# Nanobody mutations against a DUF721 protein

The target was a DUF721 domain-containing protein from Fibrobacterota.

Target sequence: MKKSNPPERIGAIVESILSQRGYLKPCMELGVVRAWPELVGKTLADITECTRVDEGTLYVRVESAPWRQEISFMKNRLLSKIKTETGCNTIEDIVFY

Starting nanobody, numbered sequentially along the chain: EVQLVESGGGLVQPGGSLRLSCAASGRTDDIDVMAWYRQAPGKGRELVAGIILGTITNYADSVKGRFTISRDNAKNTLYLQMNSLRPEDTAVYYCAAGDIFKFRSSDFPESDMDYWGQGTLVTVSS

Modelled complex:
Amino acid sequence: MKKSNPPERIGAIVESILSQRGYLKPCMELGVVRAWPELVGKTLADITECTRVDEGTLYVRVESAPWRQEISFMKNRLLSKIKTETGCNTIEDIVFY
Amino acid sequence: EVQLVESGGGLVQPGGSLRLSCAASGRTDDIDVMAWYRQAPGKGRELVAGIILGTITNYADSVKGRFTISRDNAKNTLYLQMNSLRPEDTAVYYCAAGDIFKFRSSDFPESDMDYWGQGTLVTVSS
């Protein structure tokens, strides 16, 4: 008697193993930090530094108060862009400091 | 699709003032970067002033202290207040707009601007 799901791709198997070992979330989130310059483009990358993810929050240091205020209006666009371009779904907020 | 329409150009005497407007219409939700460029007769087109989002500005050295760029995001309208006008300010002035995520430099390179108006002529002459 055969009860099975469709075969998984190698990528899905690797993701399953990483998730079971508690590695997938930190790996995906580190990917966002490393991809930050490409995610936001050179202009924003030159005035920001994406520093870490902690408890679902991405921390981004911003060069000056005027830039920090202006970028804060873009938070929802940035969260959406992270999900669509990196596949990371664990980041739910961004703090600009 | 975004359309930009400039207005406010005209003839003015040296030392005078003029205010240019650029109305943006269409899909303006992702218009984060706007700028004024100008092209004098026989010259290349050059940046006059740029604004990122609502407050981050950059001005060409030749217009600092005389020109002020501003943007009304609620009306999707860009302004250029030009004071102490000189004959060398005579040019066709163009409004341009773009997306900050595709923007490669805060020096407002022309190649990064996605949308352009048709231009409005400013003539400073006695």

All structures and changes in binding described here came from computation, not from measurement.

## Trial 1: Ile56 to Val and Phe103 to Val

Mutating Ile56 to Val and Phe103 to Val was predicted to impair binding. In the parent sequence, Ile56 in CDR2 lay against target Trp67, while Phe103 in CDR3 rested on target Thr43 and hydrogen-bonded to it through the backbone. The variant could not be placed reliably, and neither mutation could be blamed individually.

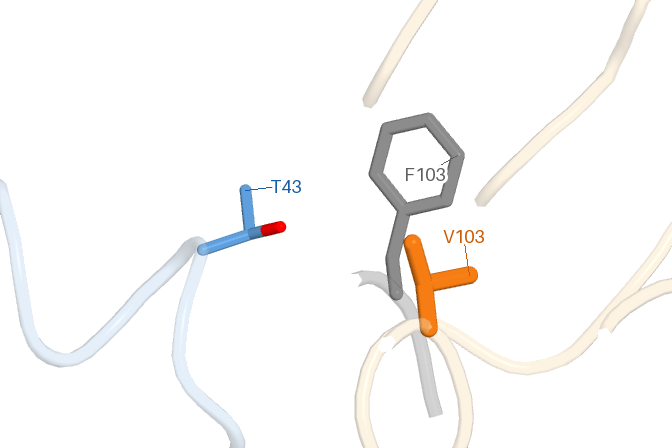
Phe103 to Val beside target Thr43, with the old side chain gray, the new one orange and the target blue. The close-ups each come from a single predicted structure, whose polar contacts are dashed; the text goes by what most predictions agree on, which may be fewer bonds.

## Trial 2: Ile100 to Val

Ile100 to Val came out behind in the prediction. This CDR3 isoleucine had touched Leu44, Trp67 and Met74, a hydrophobic patch on the target's helices. No dependable complex emerged for valine, but being one carbon shorter, it probably filled the space less well.

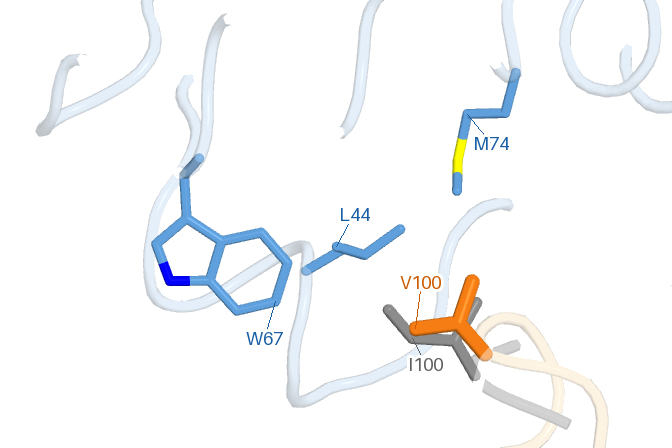
Ile100 to Val, with target Leu44, Trp67 and Met74.

## Trial 3: Thr55 to His

Changing Thr55 to His left predicted binding about the same. At this CDR2 position, both residues leaned on target Glu70 and hydrogen-bonded to it. Histidine apparently did the same job as threonine, and the parent sequence was kept.

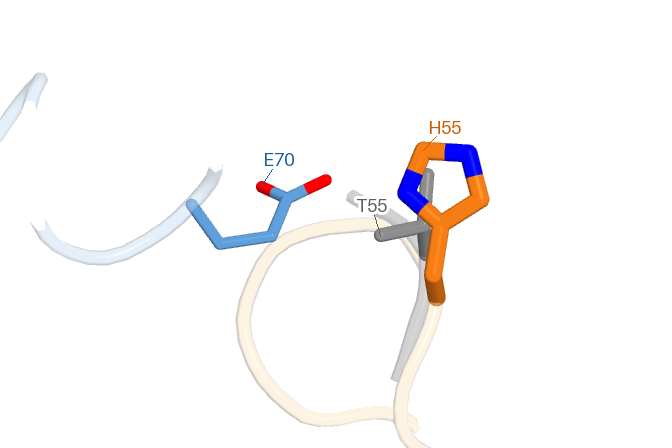
Thr55 to His next to target Glu70.

## Trial 4: Asp30 to Thr

Asp30 to Thr came out level in the prediction and was not adopted. The CDR1 aspartate had formed a salt bridge with target Arg77, which threonine only grazed. The nanobody's Asp32 also paired with that arginine in the parent sequence, perhaps making the charge at position 30 dispensable.

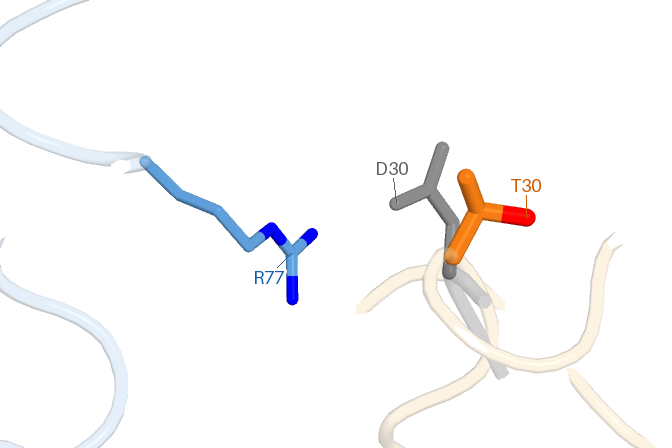
Asp30 to Thr near target Arg77.

## Trial 5: Phe101 to Glu

Phe101 to Glu was predicted to impair binding severely. The CDR3 ring had nestled among the target's helical residues Val40, Leu44, Met74, Arg77, Leu78 and Lys81. The variant's position was uncertain, but burying a carboxylate in this largely hydrophobic pocket would probably cost more than the nearby positive charges could repay.

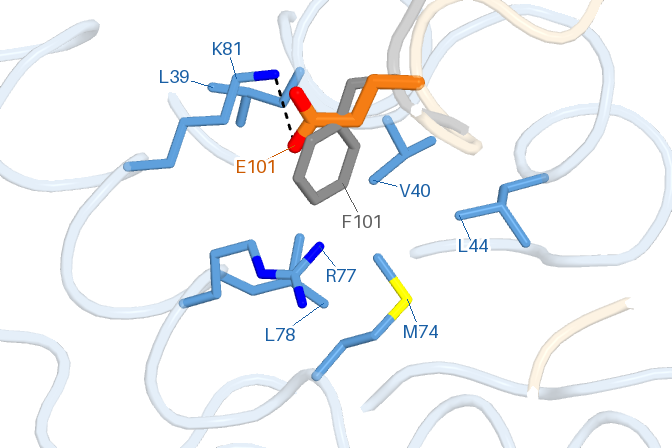
Phe101 to Glu among target residues including Val40, Leu44, Met74 and Leu78.

## Trial 6: Phe103 to Tyr

With Phe103 to Tyr, the nanobody came out behind in the prediction. Phenylalanine had combined packing on target Thr43 with backbone hydrogen bonds to it. Tyrosine adds only a hydroxyl, and without a trustworthy model of the variant, the contacts did not explain the loss.

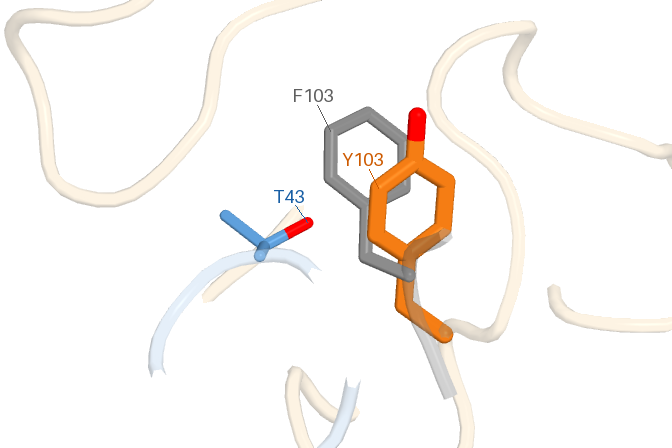
Phe103 to Tyr beside target Thr43.

## Trial 7: Phe101 to Ser

The prediction put Phe101 to Ser far behind the parent sequence. A small polar side chain replaced the ring that had reached target Val40, Leu44 and Leu78, and no clear binding mode remained. Since serine is uncharged, losing the hydrophobic bulk was probably damaging enough by itself.

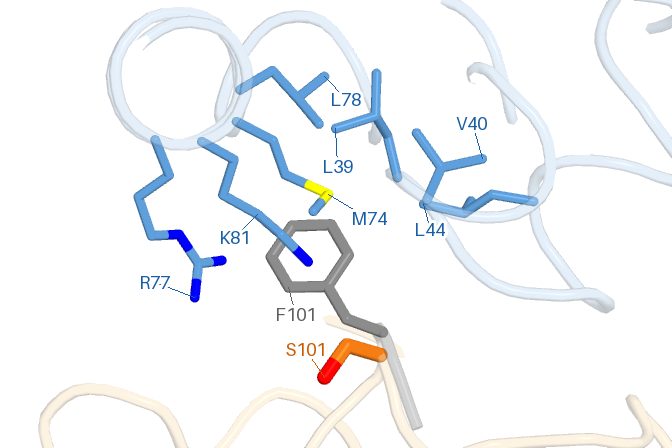
Phe101 to Ser, with target residues including Val40, Leu44 and Leu78.

## Trial 8: Leu53 to Asp

Leu53 to Asp was predicted to impair binding greatly. The CDR2 leucine had lain against target Glu70 and Met74, whereas the variant found no convincing placement. A likely reason was that aspartate brought a negative charge close to both a carboxylate and a nonpolar methionine.

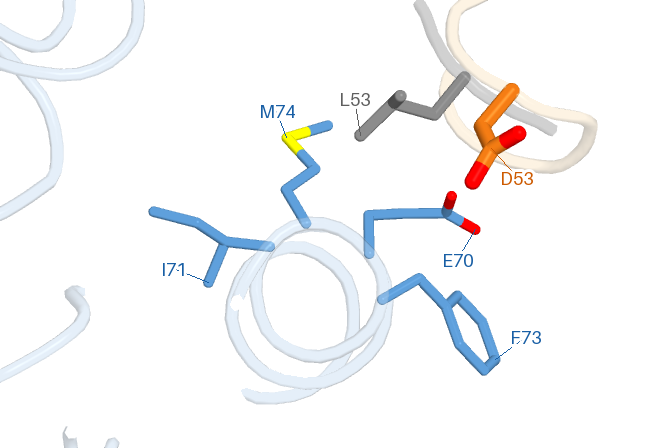
Leu53 to Asp, with target Glu70, Ile71, Phe73 and Met74.

## Trial 9: Asp30 to Ser

Predicted binding was essentially unchanged by Asp30 to Ser, so the parent sequence stayed. The salt bridge to target Arg77 gave way to a glancing contact. As with threonine, this suggested that the bridge contributed little, which is common when ion pairs compete with water.

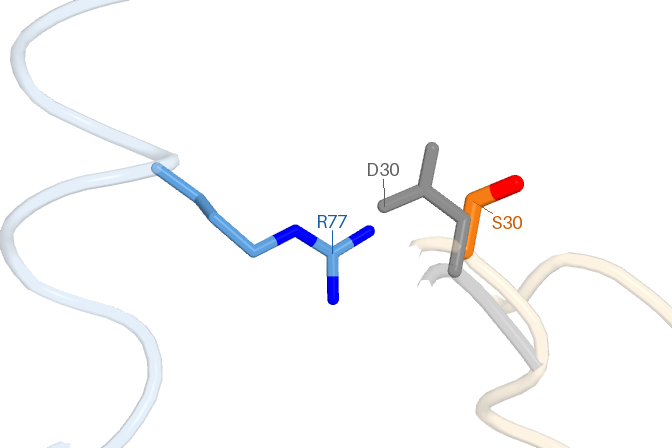
Asp30 to Ser near target Arg77.

## Trial 10: Phe101 to Arg

Phe101 to Arg came out far behind in the prediction. The ring's contacts had included target Arg77 and Lys81 as well as the hydrophobic pocket lining. Although its own contacts could not be established, arginine plausibly suffered both from burial of its charge and from repulsion by those basic residues.

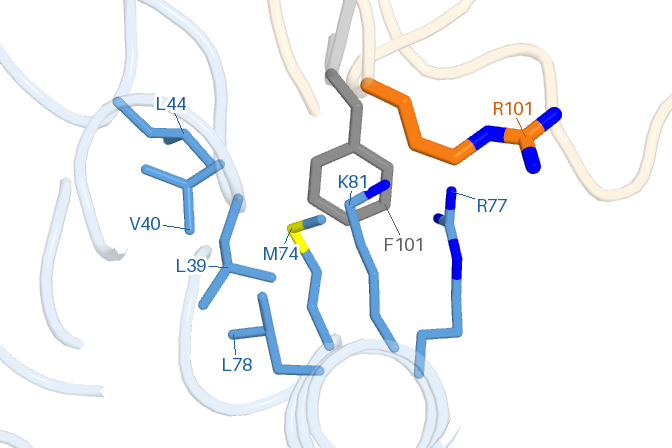
Phe101 to Arg, laid onto the parent sequence's pose, with target residues including Leu44, Arg77 and Lys81.

## Trial 11: Asp30 to Gln and Ser105 to Ile

Together, Asp30 to Gln and Ser105 to Ile were predicted to impair binding. Asp30 had paired with target Arg77, and Ser105 in CDR3 had made a backbone hydrogen bond to target Thr43. The earlier tolerance at position 30 cast suspicion on the bulky isoleucine, but it was not tested alone and the variant's geometry was unresolved.

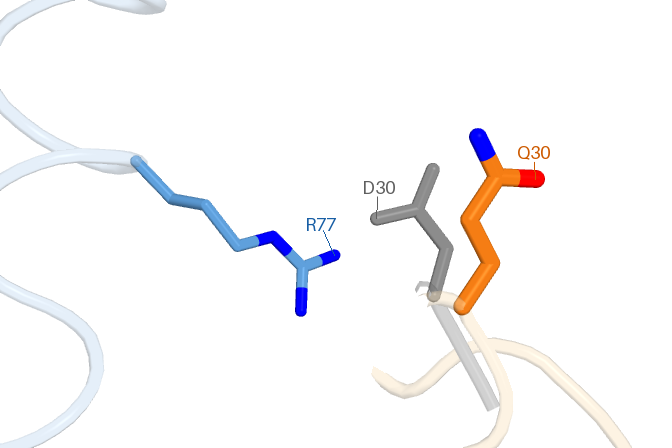
Asp30 to Gln near target Arg77.

## Trial 12: Phe101 to Leu and Phe103 to Tyr

The variant carrying Phe101 to Leu and Phe103 to Tyr came out behind in the prediction. The original rings had occupied the target's hydrophobic pocket and touched its Thr43, respectively; their replacements could not be located with confidence. Tyr103 had already been unfavorable alone, so the effect of leucine remained unclear.

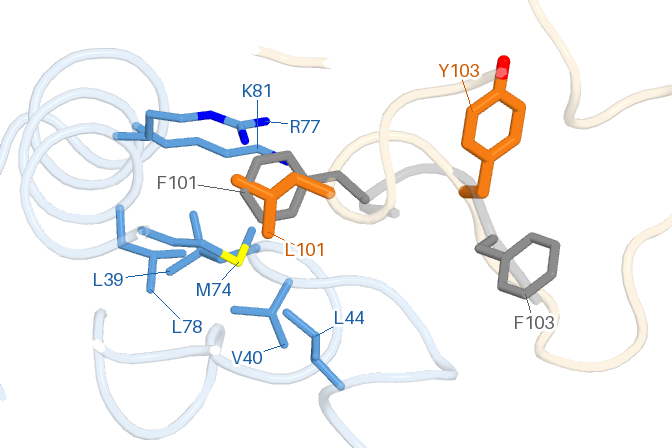
Phe101 to Leu and Phe103 to Tyr, with target residues including Val40, Leu44 and Met74.

## Trial 13: Asp30 to Thr and Arg104 to Lys

Combining Asp30 to Thr with Arg104 to Lys made little difference to predicted binding, and neither was retained. Position 30 lost its salt bridge to target Arg77 and made no persistent contact. In CDR3, lysine skimmed target Lys42 and Thr43 as arginine had, consistent with a conservative exchange at the interface's edge.

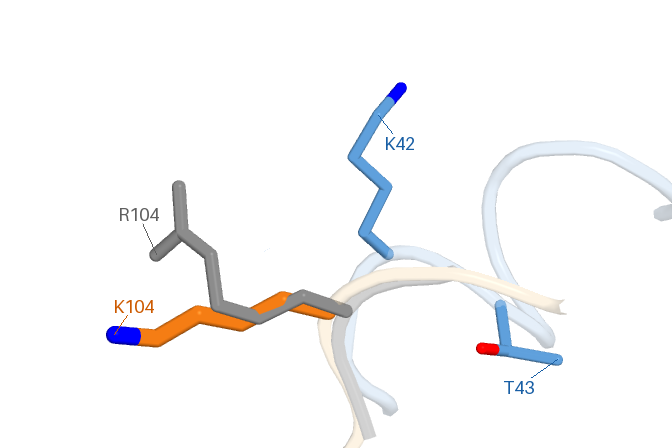
Arg104 to Lys beside target Lys42 and Thr43.

## Trial 14: Ser106 to Ile

Ser106 to Ile was predicted to improve binding and entered the parent sequence. The CDR3 serine had only brushed target Thr43; isoleucine also reached lightly to target Trp67, while the nanobody's Ile100 lost its packing on that ring. Extra nonpolar surface near the tryptophan may have helped, though such faint contacts did not fully explain the gain.

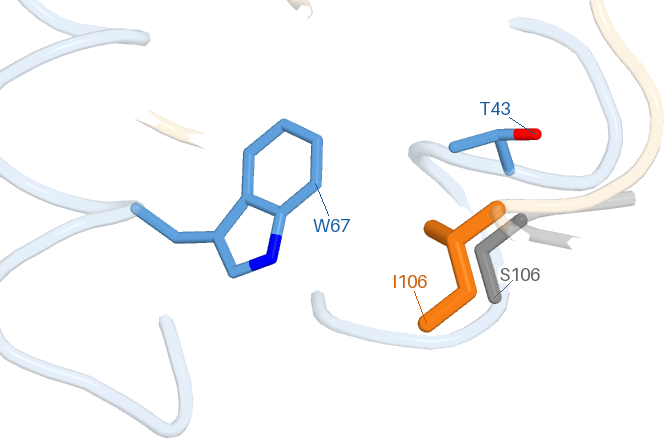
Ser106 to Ile, with target Thr43 and Trp67.

## Trial 15: Leu53 to Gly and Gly54 to Asn

Leu53 to Gly with Gly54 to Asn came out ahead in the prediction, and both mutations were carried forward. Position 53 gave up its packing on target Glu70 and Met74, while position 54 went from scarcely touching Glu70 to making a backbone hydrogen bond with it. Elsewhere, target Arg77 gained a salt bridge from the nanobody's Asp99 and packing from its Asp30 and Phe101. Moving the glycine may have let CDR2 settle differently, but the credit belonged to the pair.

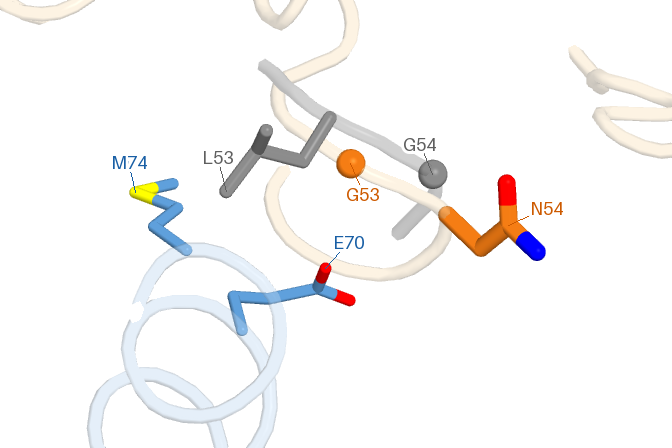
Leu53 to Gly and Gly54 to Asn, with target Glu70 and Met74.

## Trial 16: Phe103 to Ser

Mutating Phe103 to Ser was predicted to improve binding, giving a new parent sequence. By this stage, phenylalanine held target Thr43 through backbone hydrogen bonds alone. Serine kept these, added a side-chain hydrogen bond to Thr43, and paired its backbone with that of target Lys42. A hydroxyl close to the main chain seemed to suit this polar site in a way that tyrosine's distant one had not, although tyrosine was tried in an earlier background.

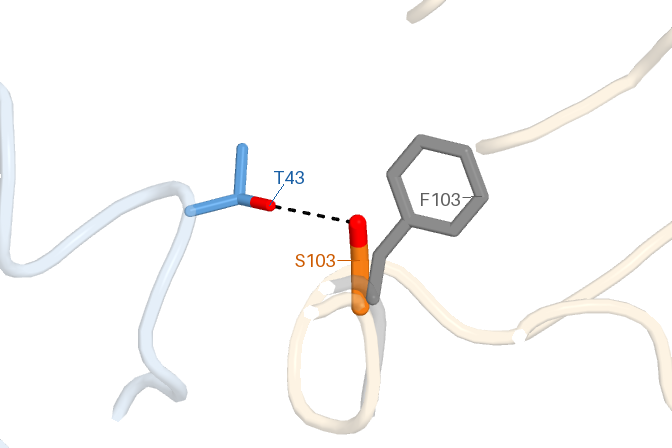
Phe103 to Ser beside target Thr43.

## Trial 17: Asp30 to Thr and Ile100 to Tyr

The prediction placed Asp30 to Thr with Ile100 to Tyr behind the parent sequence. Thr30 exchanged the salt bridge to target Arg77 for a backbone hydrogen bond. Where Ile100 had touched target Thr43, Leu44 and Met74, tyrosine lay on Trp67 and Met74 and hydrogen-bonded to the Val40 backbone.

The nanobody's Asp32 gained contact with target Met74, and its Arg104 with target Glu38 and Leu39. However, Phe101 lost target Val40 and Leu44, and Ser103 lost its backbone bond to target Lys42. Since Thr30 had earlier been neutral, the larger ring probably disturbed the seating of CDR3.

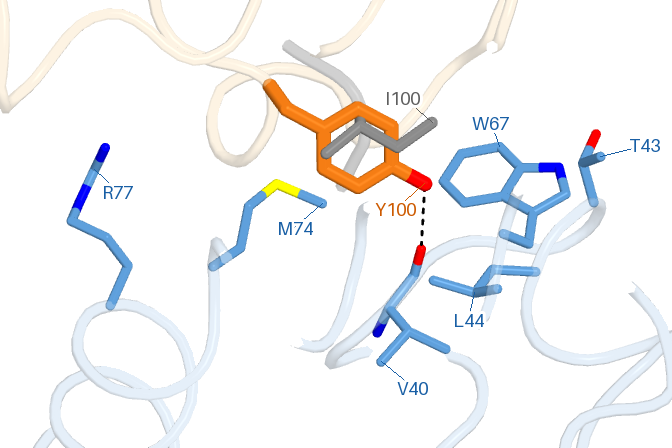
Ile100 to Tyr, with target residues including Val40, Leu44, Trp67 and Met74.

## Trial 18: Ile52 to Leu

Ile52 to Leu was predicted to impair binding. Both isomers rested on target Trp67 from CDR2, and the nanobody's Ile106 now packed there too, but Ser103 lost its backbone bond to target Lys42. The altered branching may have shifted the fit enough to affect CDR3.

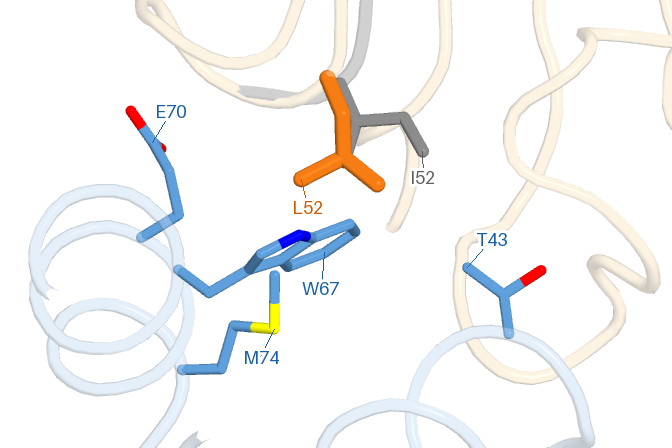
Ile52 to Leu, with target Thr43, Trp67, Glu70 and Met74.

## Trial 19: Asp29 to Leu and Phe101 to Tyr

Asp29 to Leu with Phe101 to Tyr came out behind in the prediction. Position 29 in CDR1 hardly touched target Arg77 before or after. Tyr101 kept the ring's contacts with target Val40, Leu44, Leu78 and Lys81 but lost Met74 and Arg77. That arginine also lost packing from the nanobody's Asp30 and the salt bridge from its Asp99, and the backbone bond between Ser103 and target Lys42 disappeared. The added hydroxyl seemed the likelier cause, though it was not isolated.

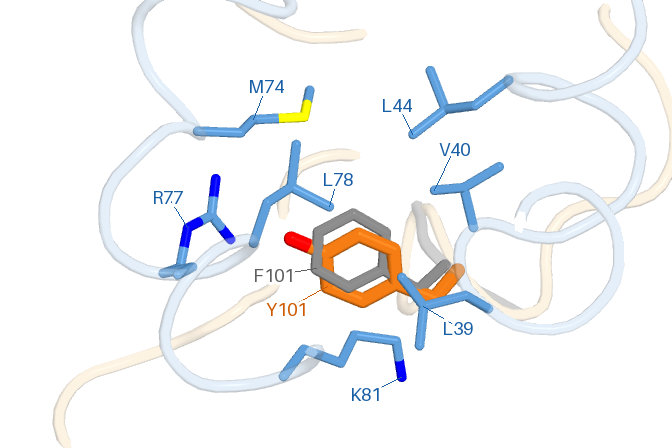
Phe101 to Tyr among target residues including Val40, Met74, Arg77 and Lys81.

## The best design and what the target favored

The best design came from trial 16 and finished far ahead of the start in the prediction. It carried Leu53 to Gly, Gly54 to Asn, Phe103 to Ser and Ser106 to Ile.

Final sequence: EVQLVESGGGLVQPGGSLRLSCAASGRTDDIDVMAWYRQAPGKGRELVAGIIGNTITNYADSVKGRFTISRDNAKNTLYLQMNSLRPEDTAVYYCAAGDIFKSRSIDFPESDMDYWGQGTLVTVSS

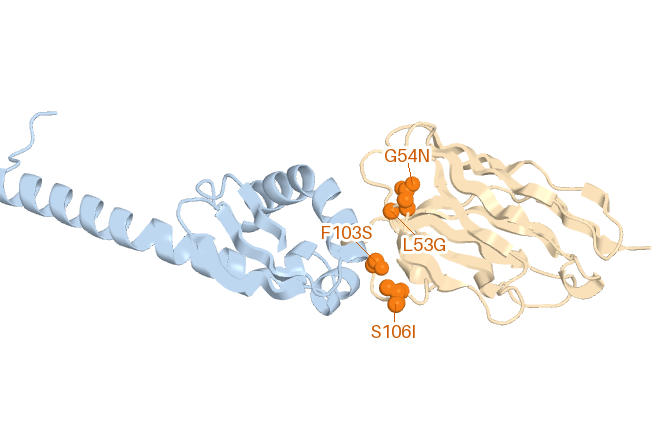
The whole final complex, with the target pale blue, the nanobody pale orange and side chains that differ from the start as orange spheres.

The predictions favored a hydrophobic center, with the nanobody's Phe101 in the pocket between target helices, Ile100 beside it, and isoleucines at 52, 56 and 106 around target Trp67. Around this center they favored polar partners: a small Ser103 bonded to target Lys42 and Thr43, Ser105 alongside, and Gly53, Asn54 and Thr55 forming a segment that hydrogen-bonded to target Glu70. The nanobody's Asp30, Asp32 and Asp99 surrounded target Arg77, although Asp30 was replaceable by serine or threonine.

The predictions argued most strongly against a charged or small polar residue at nanobody position 101 and an aspartate at 53. They also disfavored a shorter side chain at 100, different branching at 52 and tyrosine at 103, with less direct evidence against tyrosine at 100 or 101.